Tuning a minibinder against a Pasteurellaceae Mrr domain protein

This site asks a binder to cover exposed aromatic rings while accommodating both acidic and basic side chains nearby. Burying a ring is usually rewarding, but stripping water from a charge is costly unless it finds a partner. The target is a type IV restriction endonuclease Mrr domain-containing protein from Pasteurellaceae, and the binder is a helical, 63-residue miniprotein.

Target: MDFSFIGLKTIWLIEAKYWNQKIDKNTVSAFMHRVNETCADKGIIISKKGFQTGAFEAAENSNILLRTFEELKKETEHYTLTNILHSYENRFNILEARYWSHSKQIRQKYNLRGYIEDDTEFSGFVLLGKIQNVIENIKHVAYPINLTIPQLTQIGEVQANNLQQAINWLNLSLNFLDEKLILAEVEMQKNNDFLPKLYYPAVSIIKSIYEHIKLYD

Starting binder: MTKDDGLRIAWRLIAETDDDPELEAEALRAYAAAMASPDDRVELVLGPRLREVLRELQRAARR

Backbone model:
């Protein structure tokens, strides 16, 4: 089985044991021998009931991991959640930088900024603030999360009771904001109004995006 | 607040006040002060009108 980290491949030998007994030293030693014979970089034994003390001693300072199915499940879920949330934060930072790079007059002209009290007009900074609030509530495990968008037409559900519902809302909201920005920026280019002002730290975030934002006619 | 957070706040204030030369100039001074700070933490010194703009932006997001 191949795993890739930072573009480097490692070969793992995996053995799953659905035994009603803890895995003993001899089983680990036999597996270590197979890992070496196959020239695998690492091995993992996955046990239903866990491992005897001698098994841990046999694997000590080796390239063999000993895990229960429950342990592996928790580790995989945590890693996936961390990567997912990081991805949403990166996307939020890009959209925030794009939104604020346009002057107030340009944002008003291209339907990115209305008045706060007028819920019939889209205001991107209201949606940005709500997205940031929801991301922070996910980090703090603050369920149920209020998804109501003040003074704007509601996107999706009004409450998230779990991570899946919160992520679903983030997808809808980030896509909506991205689409609004794309449409506005295309029209700005057509009218010679694409005049973004880039301040630190936004310069490092969106420079390459704006170098590639030109569209074919 | 962190320096990056202060610069982001000052940048938003510049972009939200660029139709008012006096407020924009104040926001630019706040940005310049935060950028010049040698520390990794800063505090933005904002007059009452600019603080109201910031409060308005934050309120819209946190209701």
């Amino acid at each position: 089985m191949d795993f890739s980290f930072i573009g480097l491949k490692t070969i793992w030998l995996i053995e799953a044991k659905y035994w009603n007994q803890k895995i003993d030293k001899n089983t680990v030693s036999a597996f270590m021998h197979r890992v070496n014979e196959t020239c695998a970089d690492k091995g993992i034994i996955i046990s239903k009931k866990g491992f005897q003390t001698g098994a841990f001693e046999a694997a000590e300072n080796s390239n063999i991991l000993l895990r229960t199915f429950e342990e592996l499940k928790k580790e995989t879920e945590h890693y996936t959640l961390t990567n997912i949330l990081h991805s949403y934060e990166n996307r939020f930072n890009i959209l925030e930088a794009r939104y604020w790079s346009h002057s107030k007059q340009i944002r008003q002209k291209y339907n990115l900024r209305g008045y706060i009290e007028d819920d019939t007009e889209f205001s991107g900074f209201v949606l940005l603030g709500k997205i940031q609030n929801v991301i922070e509530n996910i980090k703090h495990v603050a369920y149920p999360i209020n998804l109501t968008i003040p003074q704007l037409t509601q996107i999706g559900e009004v409450q998230a009771n779990n991570l899946q519902q919160a992520i679903n809302w983030l997808n809808l909201s980030l896509n909506f904001l991205d689409e609004k920005l794309i449409l506005a920026e295309v029209e700005m280019q057509k009218n010679n109004d694409f005049l973004p002002k880039l301040y630190y730290p936004a310069v490092s975030i969106i420079k390459s995006i704006y170098e590639h934002i030109k569209l074919y006619d | 607040m962190t320096k990056d957070d202060g610069l982001r706040i000052a940048w938003r204030l510049i972009a939200e006040t660029d139709d008012d030369p006096e407020l924009e100039a104040e926001a630019l001074r706040a940005y310049a002060a935060a950028m010049a700070s040698p520390d990794d933490r800063v505090e933005l010194v904002l007059g009452p009108r600019l603080r109201e703009v910031l409060r308005e932006l934050q309120r819209a997001a946190r209701r």

All structures and binding effects here are computed, and none has been checked experimentally. Each variant mutates the running best binder and is compared with it.

1. E56R reverses a charge on helix 3, where the glutamate only grazes target I116. If the binder takes on this mutation, its engagement will likely be severely impaired. The model finds no reliable placement for the variant, which so marginal a contact does not explain.

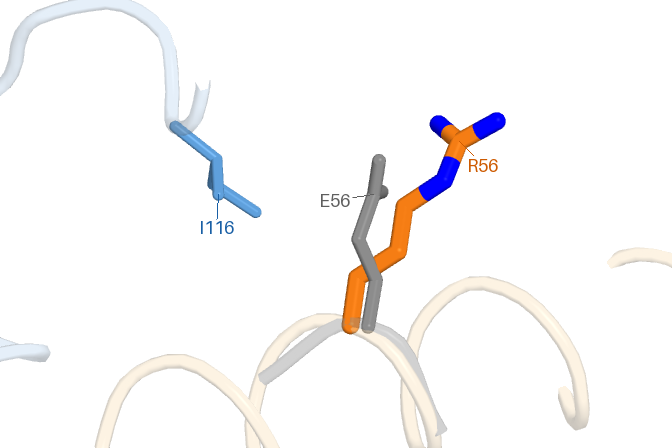
E56R overlaid on the earlier pose beside target I116, with the old side chain gray, the new one orange and the target blue. Each close-up shows one of several predicted models, with close polar atoms joined by dashes; only those that persist from model to model count as bonds in the text.

2. E16Q neutralizes a helix 1 glutamate that forms salt bridges with target R107 and R113. As a result, much predicted affinity is lost, and no convincing complex emerges. Glutamine is nearly the same size, so the missing charge is the probable cause.

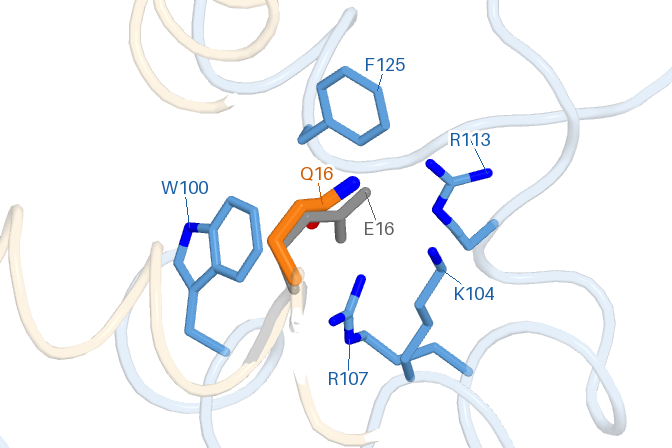
E16Q on the earlier pose, with target W100, K104, R107 and R113.

3. A15V and D18Q come together. Binder A15 rests on target W100 and hydrogen-bonds through its backbone to K104 and R107, while binder D18, in the following loop, meets target S103 and the K104 backbone. The prediction is strongly unfavorable, with the binder's position unresolved. Either larger side chain might disturb this close approach.

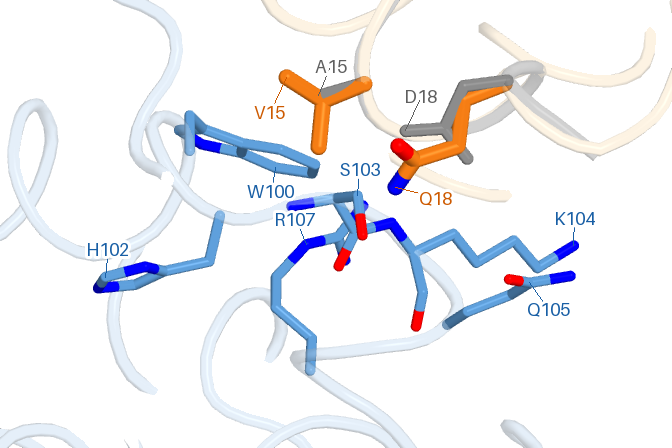
A15V and D18Q on the earlier pose, with target W100, S103, K104 and R107.

4. R8I replaces a helix 1 arginine that pairs with target E96 and touches P201, while A15E puts an acid against target W100. With both, engagement will likely be much weaker. No dependable pose remains, perhaps because of the lost salt bridge, crowding by the glutamate, or both.

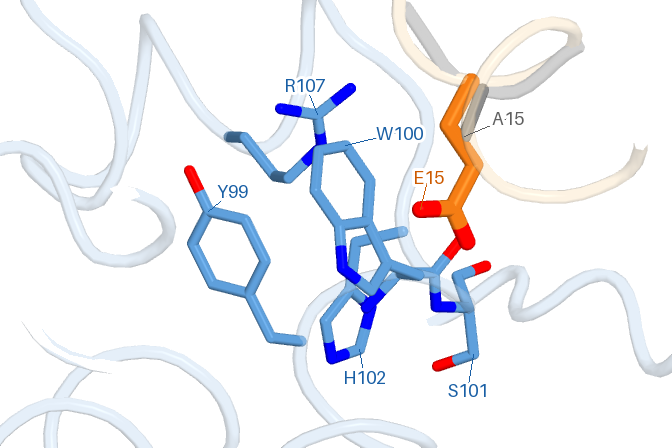
A15E on the earlier pose, with target W100, S101 and R107.

5. W11L shrinks the helix 1 tryptophan lying among target A97, W100, S101, Y199 and A202, and A15E again replaces the alanine on target W100. Modelled affinity falls sharply as a result, and docking becomes uncertain. Leucine probably cannot fill the indole's space, but A15E could also be responsible.

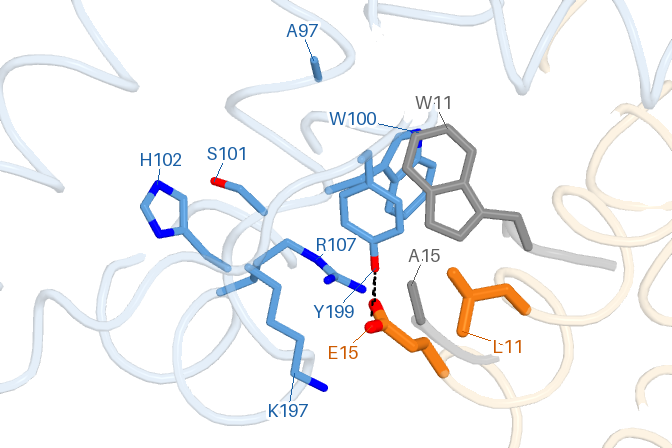
W11L and A15E, with target A97, W100, S101 and Y199.

6. L28E changes a helix 2 leucine lying against target Y199, and A61V enlarges a helix 3 alanine over target G129. The pair is predicted to be favorable and becomes the running best. Binder E28 hydrogen-bonds to target Y199, binder V61 reaches target F125 as well as G129, and binder W11 gains a hydrogen bond to the target W100 backbone. These gains plausibly outweigh some lost loop packing, though neither mutation is tested alone.

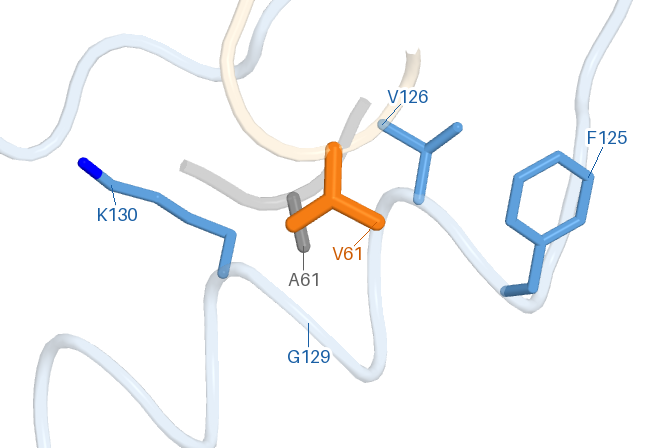
A61V, with target F125, V126, G129 and K130.

7. E16I removes the acid paired with target R107 and R113, and E28R replaces the new partner of target Y199. If both are made, binding is expected to suffer badly. The variant has no settled position. Losing the E16 charge may be enough, as in variant 2, so E28R cannot be judged.

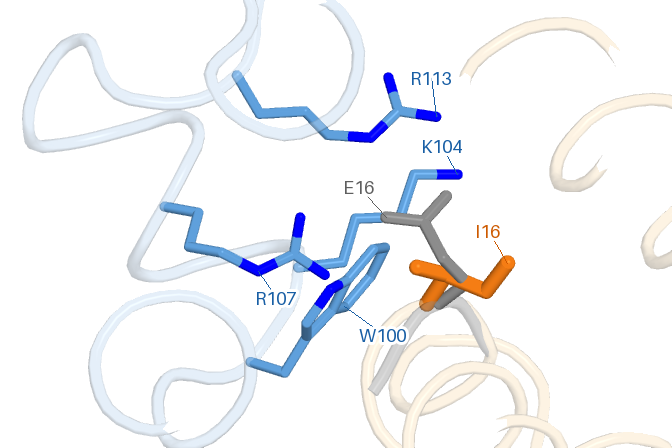
E16I on the earlier pose, with target W100, R107 and R113.

8. D18Y replaces the loop aspartate, which now hydrogen-bonds to target S103 and the K104 backbone. The result is a large loss of computed affinity, with no trustworthy complex. A bulky ring presumably cannot reproduce the short polar reach of aspartate.

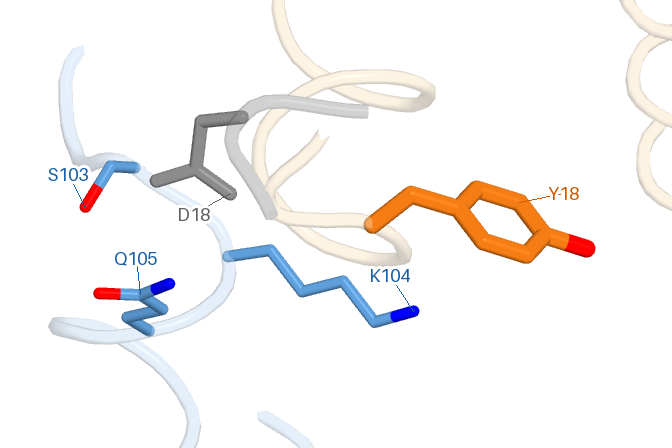
D18Y on the earlier pose, with target S103, K104 and Q105.

9. V61D puts an acid where valine covers target F125 and G129. The predicted effect is unfavorable, so valine stays. Aspartate keeps only the contact with target G129, and binder W11 loses its hydrogen bond to target W100. A carboxylate seems poorly suited to this nonpolar patch.

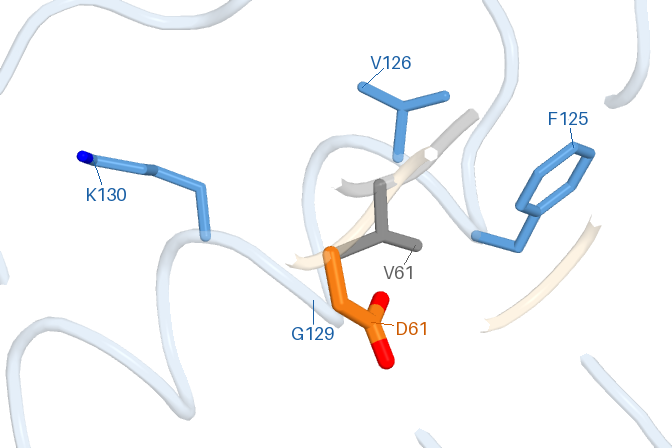
V61D, with target F125, V126, G129 and K130.

10. E24N and M35E alter helix 2, where the glutamate forms a salt bridge with target K197 and the methionine leans on target Y200. With these mutations, engagement will likely be enhanced, and both carry forward. Neither new residue holds a steady target contact, but binder E16 now touches target K104, and binder D18 adds packing and a backbone hydrogen bond at target Q105. The binder may seat better there, although the local contacts do not explain the gain.

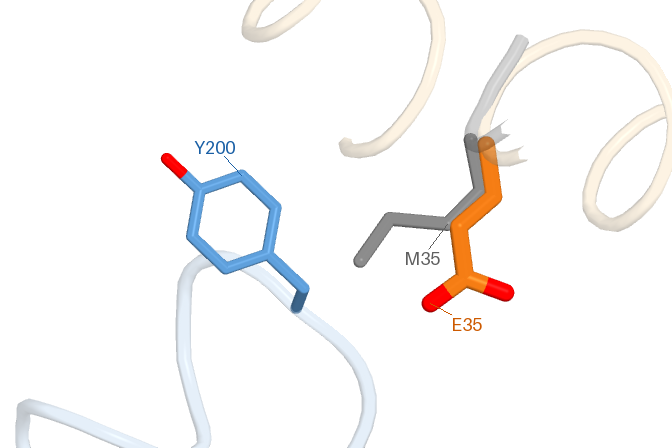
M35E, with target Y200.

11. E16A removes the partner of target R107 and R113, while Y31K replaces a helix 2 tyrosine that lies on target Y199 and hydrogen-bonds to the Y200 backbone. Predicted affinity drops steeply as a result, and the binding mode is undefined. This fits a need for the E16 charge, leaving the tyrosine's share unknown.

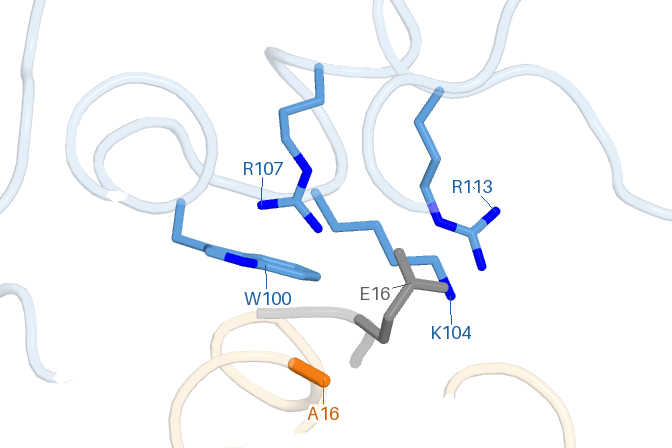
E16A, with target W100, K104, R107 and R113.

12. A60D adds a charge where a helix 3 alanine meets target F125. The modelled effect is strongly unfavorable. Aspartate contacts target V126 and P150 instead, binder V61 also leaves target F125, and binder R63 loses its salt bridge to target D119. The acid probably unsettles this end of the helix.

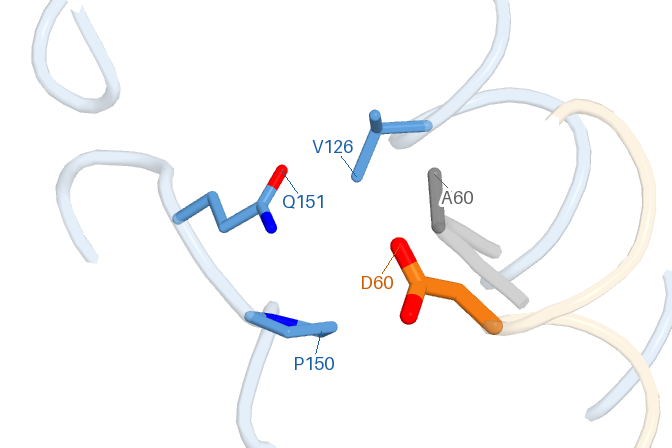
A60D with the old binder overlaid on the new pose, beside target V126, P150 and Q151.

13. E56R returns on the updated binder, where the glutamate still only brushes target I116. If the binder takes it on now, engagement will likely improve, and this variant becomes the running best. Arginine lightly touches target I116 and E117, so attraction to that acidic loop is a plausible reason. The contacts do not explain the reversal from variant 1, but the intervening mutations may provide a steadier pose.

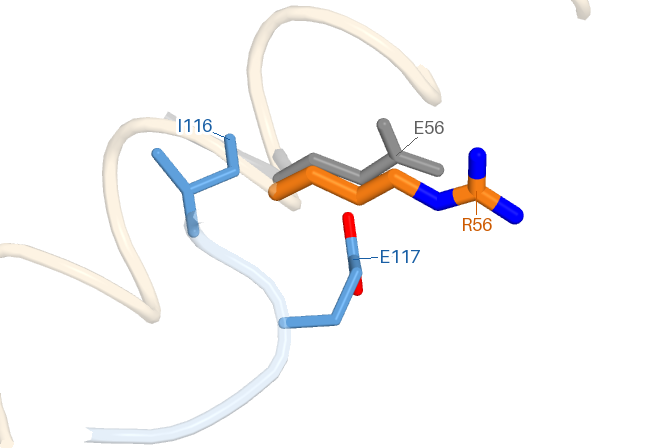
E56R, with target I116 and E117.

14. R56D restores an acid where arginine skims target I116 and E117. As a result, predicted affinity is lost, and arginine is kept. Aspartate makes no lasting contact, consistent with repulsion from target E117, D118 and D119.

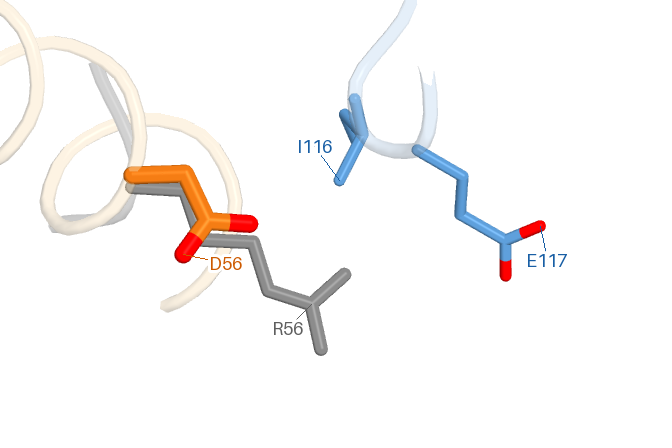
R56D, with target I116 and E117.

15. R12Q changes a helix 1 arginine that pairs with target E96 and lies on W100, and E16P removes the acid facing target R107 and R113. The prediction is highly unfavorable, and the binder cannot be placed reliably. Both charges are gone, and proline may also distort the helix.

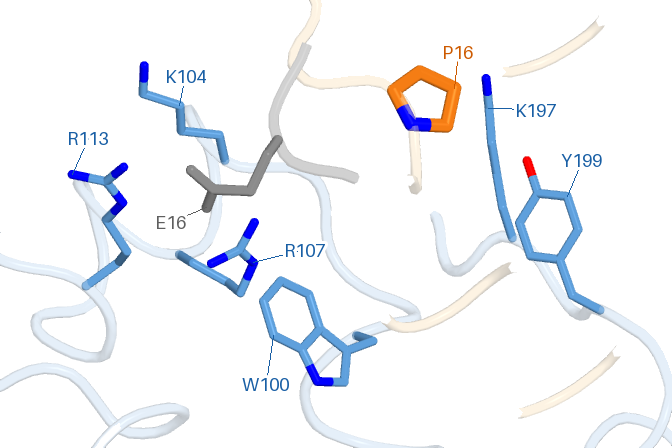
E16P on the earlier pose, with target W100, K104, R107 and R113.

16. R12L replaces the same partner of target E96 and W100, and R56H changes the arginine near target I116 and E117. With both, engagement will likely be greatly impaired. Leucine touches target W100, I205 and I209, and histidine hydrogen-bonds to target E117, but the pose shifts. Binder R8 loses target E96 and binder I14 loses target Y199, suggesting that the new contacts cannot repay the disruption of helix 1.

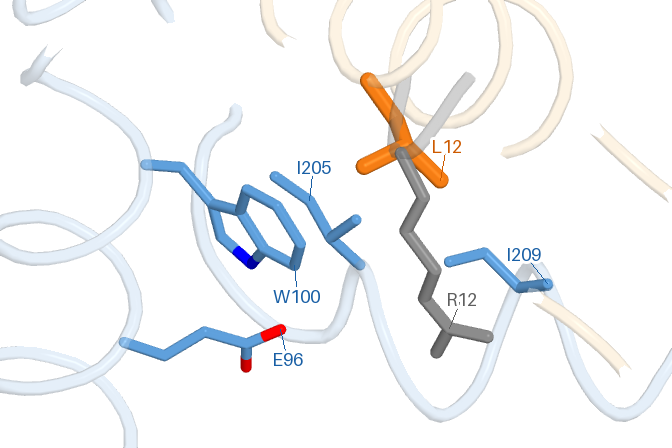
R12L, with target E96, W100, I205 and I209.

The best design overall is variant 13, carrying E24N, L28E, M35E, E56R and A61V. Its interface is confidently modelled, and its predicted binding is far better than that of the start.

Final binder: MTKDDGLRIAWRLIAETDDDPELNAEAERAYAAAEASPDDRVELVLGPRLREVLRRLQRAVRR

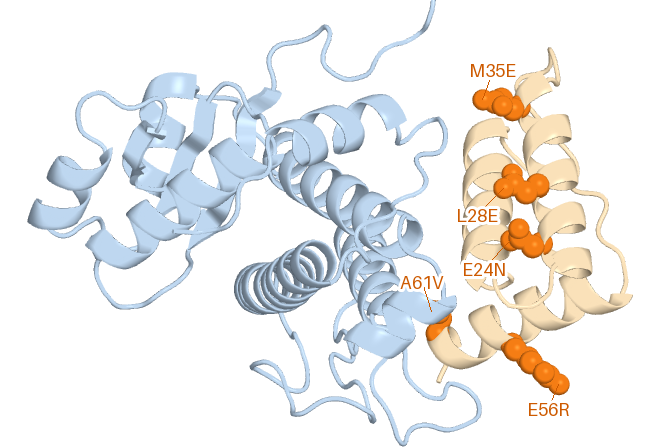
The final complex, with the target pale blue, the binder pale orange and the mutated side chains as orange spheres.

The predictions favor a binder anchored by helix 1 and the loop after it. The clearest preferences are an acid at binder position 16, facing target R107 and R113, and a short polar aspartate at 18, beside target S103 to Q105. They also support keeping binder W11 and a small A15 against target W100, binder R8 and R12 against target E96, and binder Y31 on target Y199, although these were only changed in pairs.

Elsewhere, the models favor compact nonpolar residues at binder positions 60 and 61 over target F125, and they accommodate a hydrogen-bonding glutamate at 28 beside target Y199. Arginine at binder position 56 is favored only with the other retained mutations present. They argue against neutralizing position 16, enlarging 15 or 18, and placing acids at 60 or 61.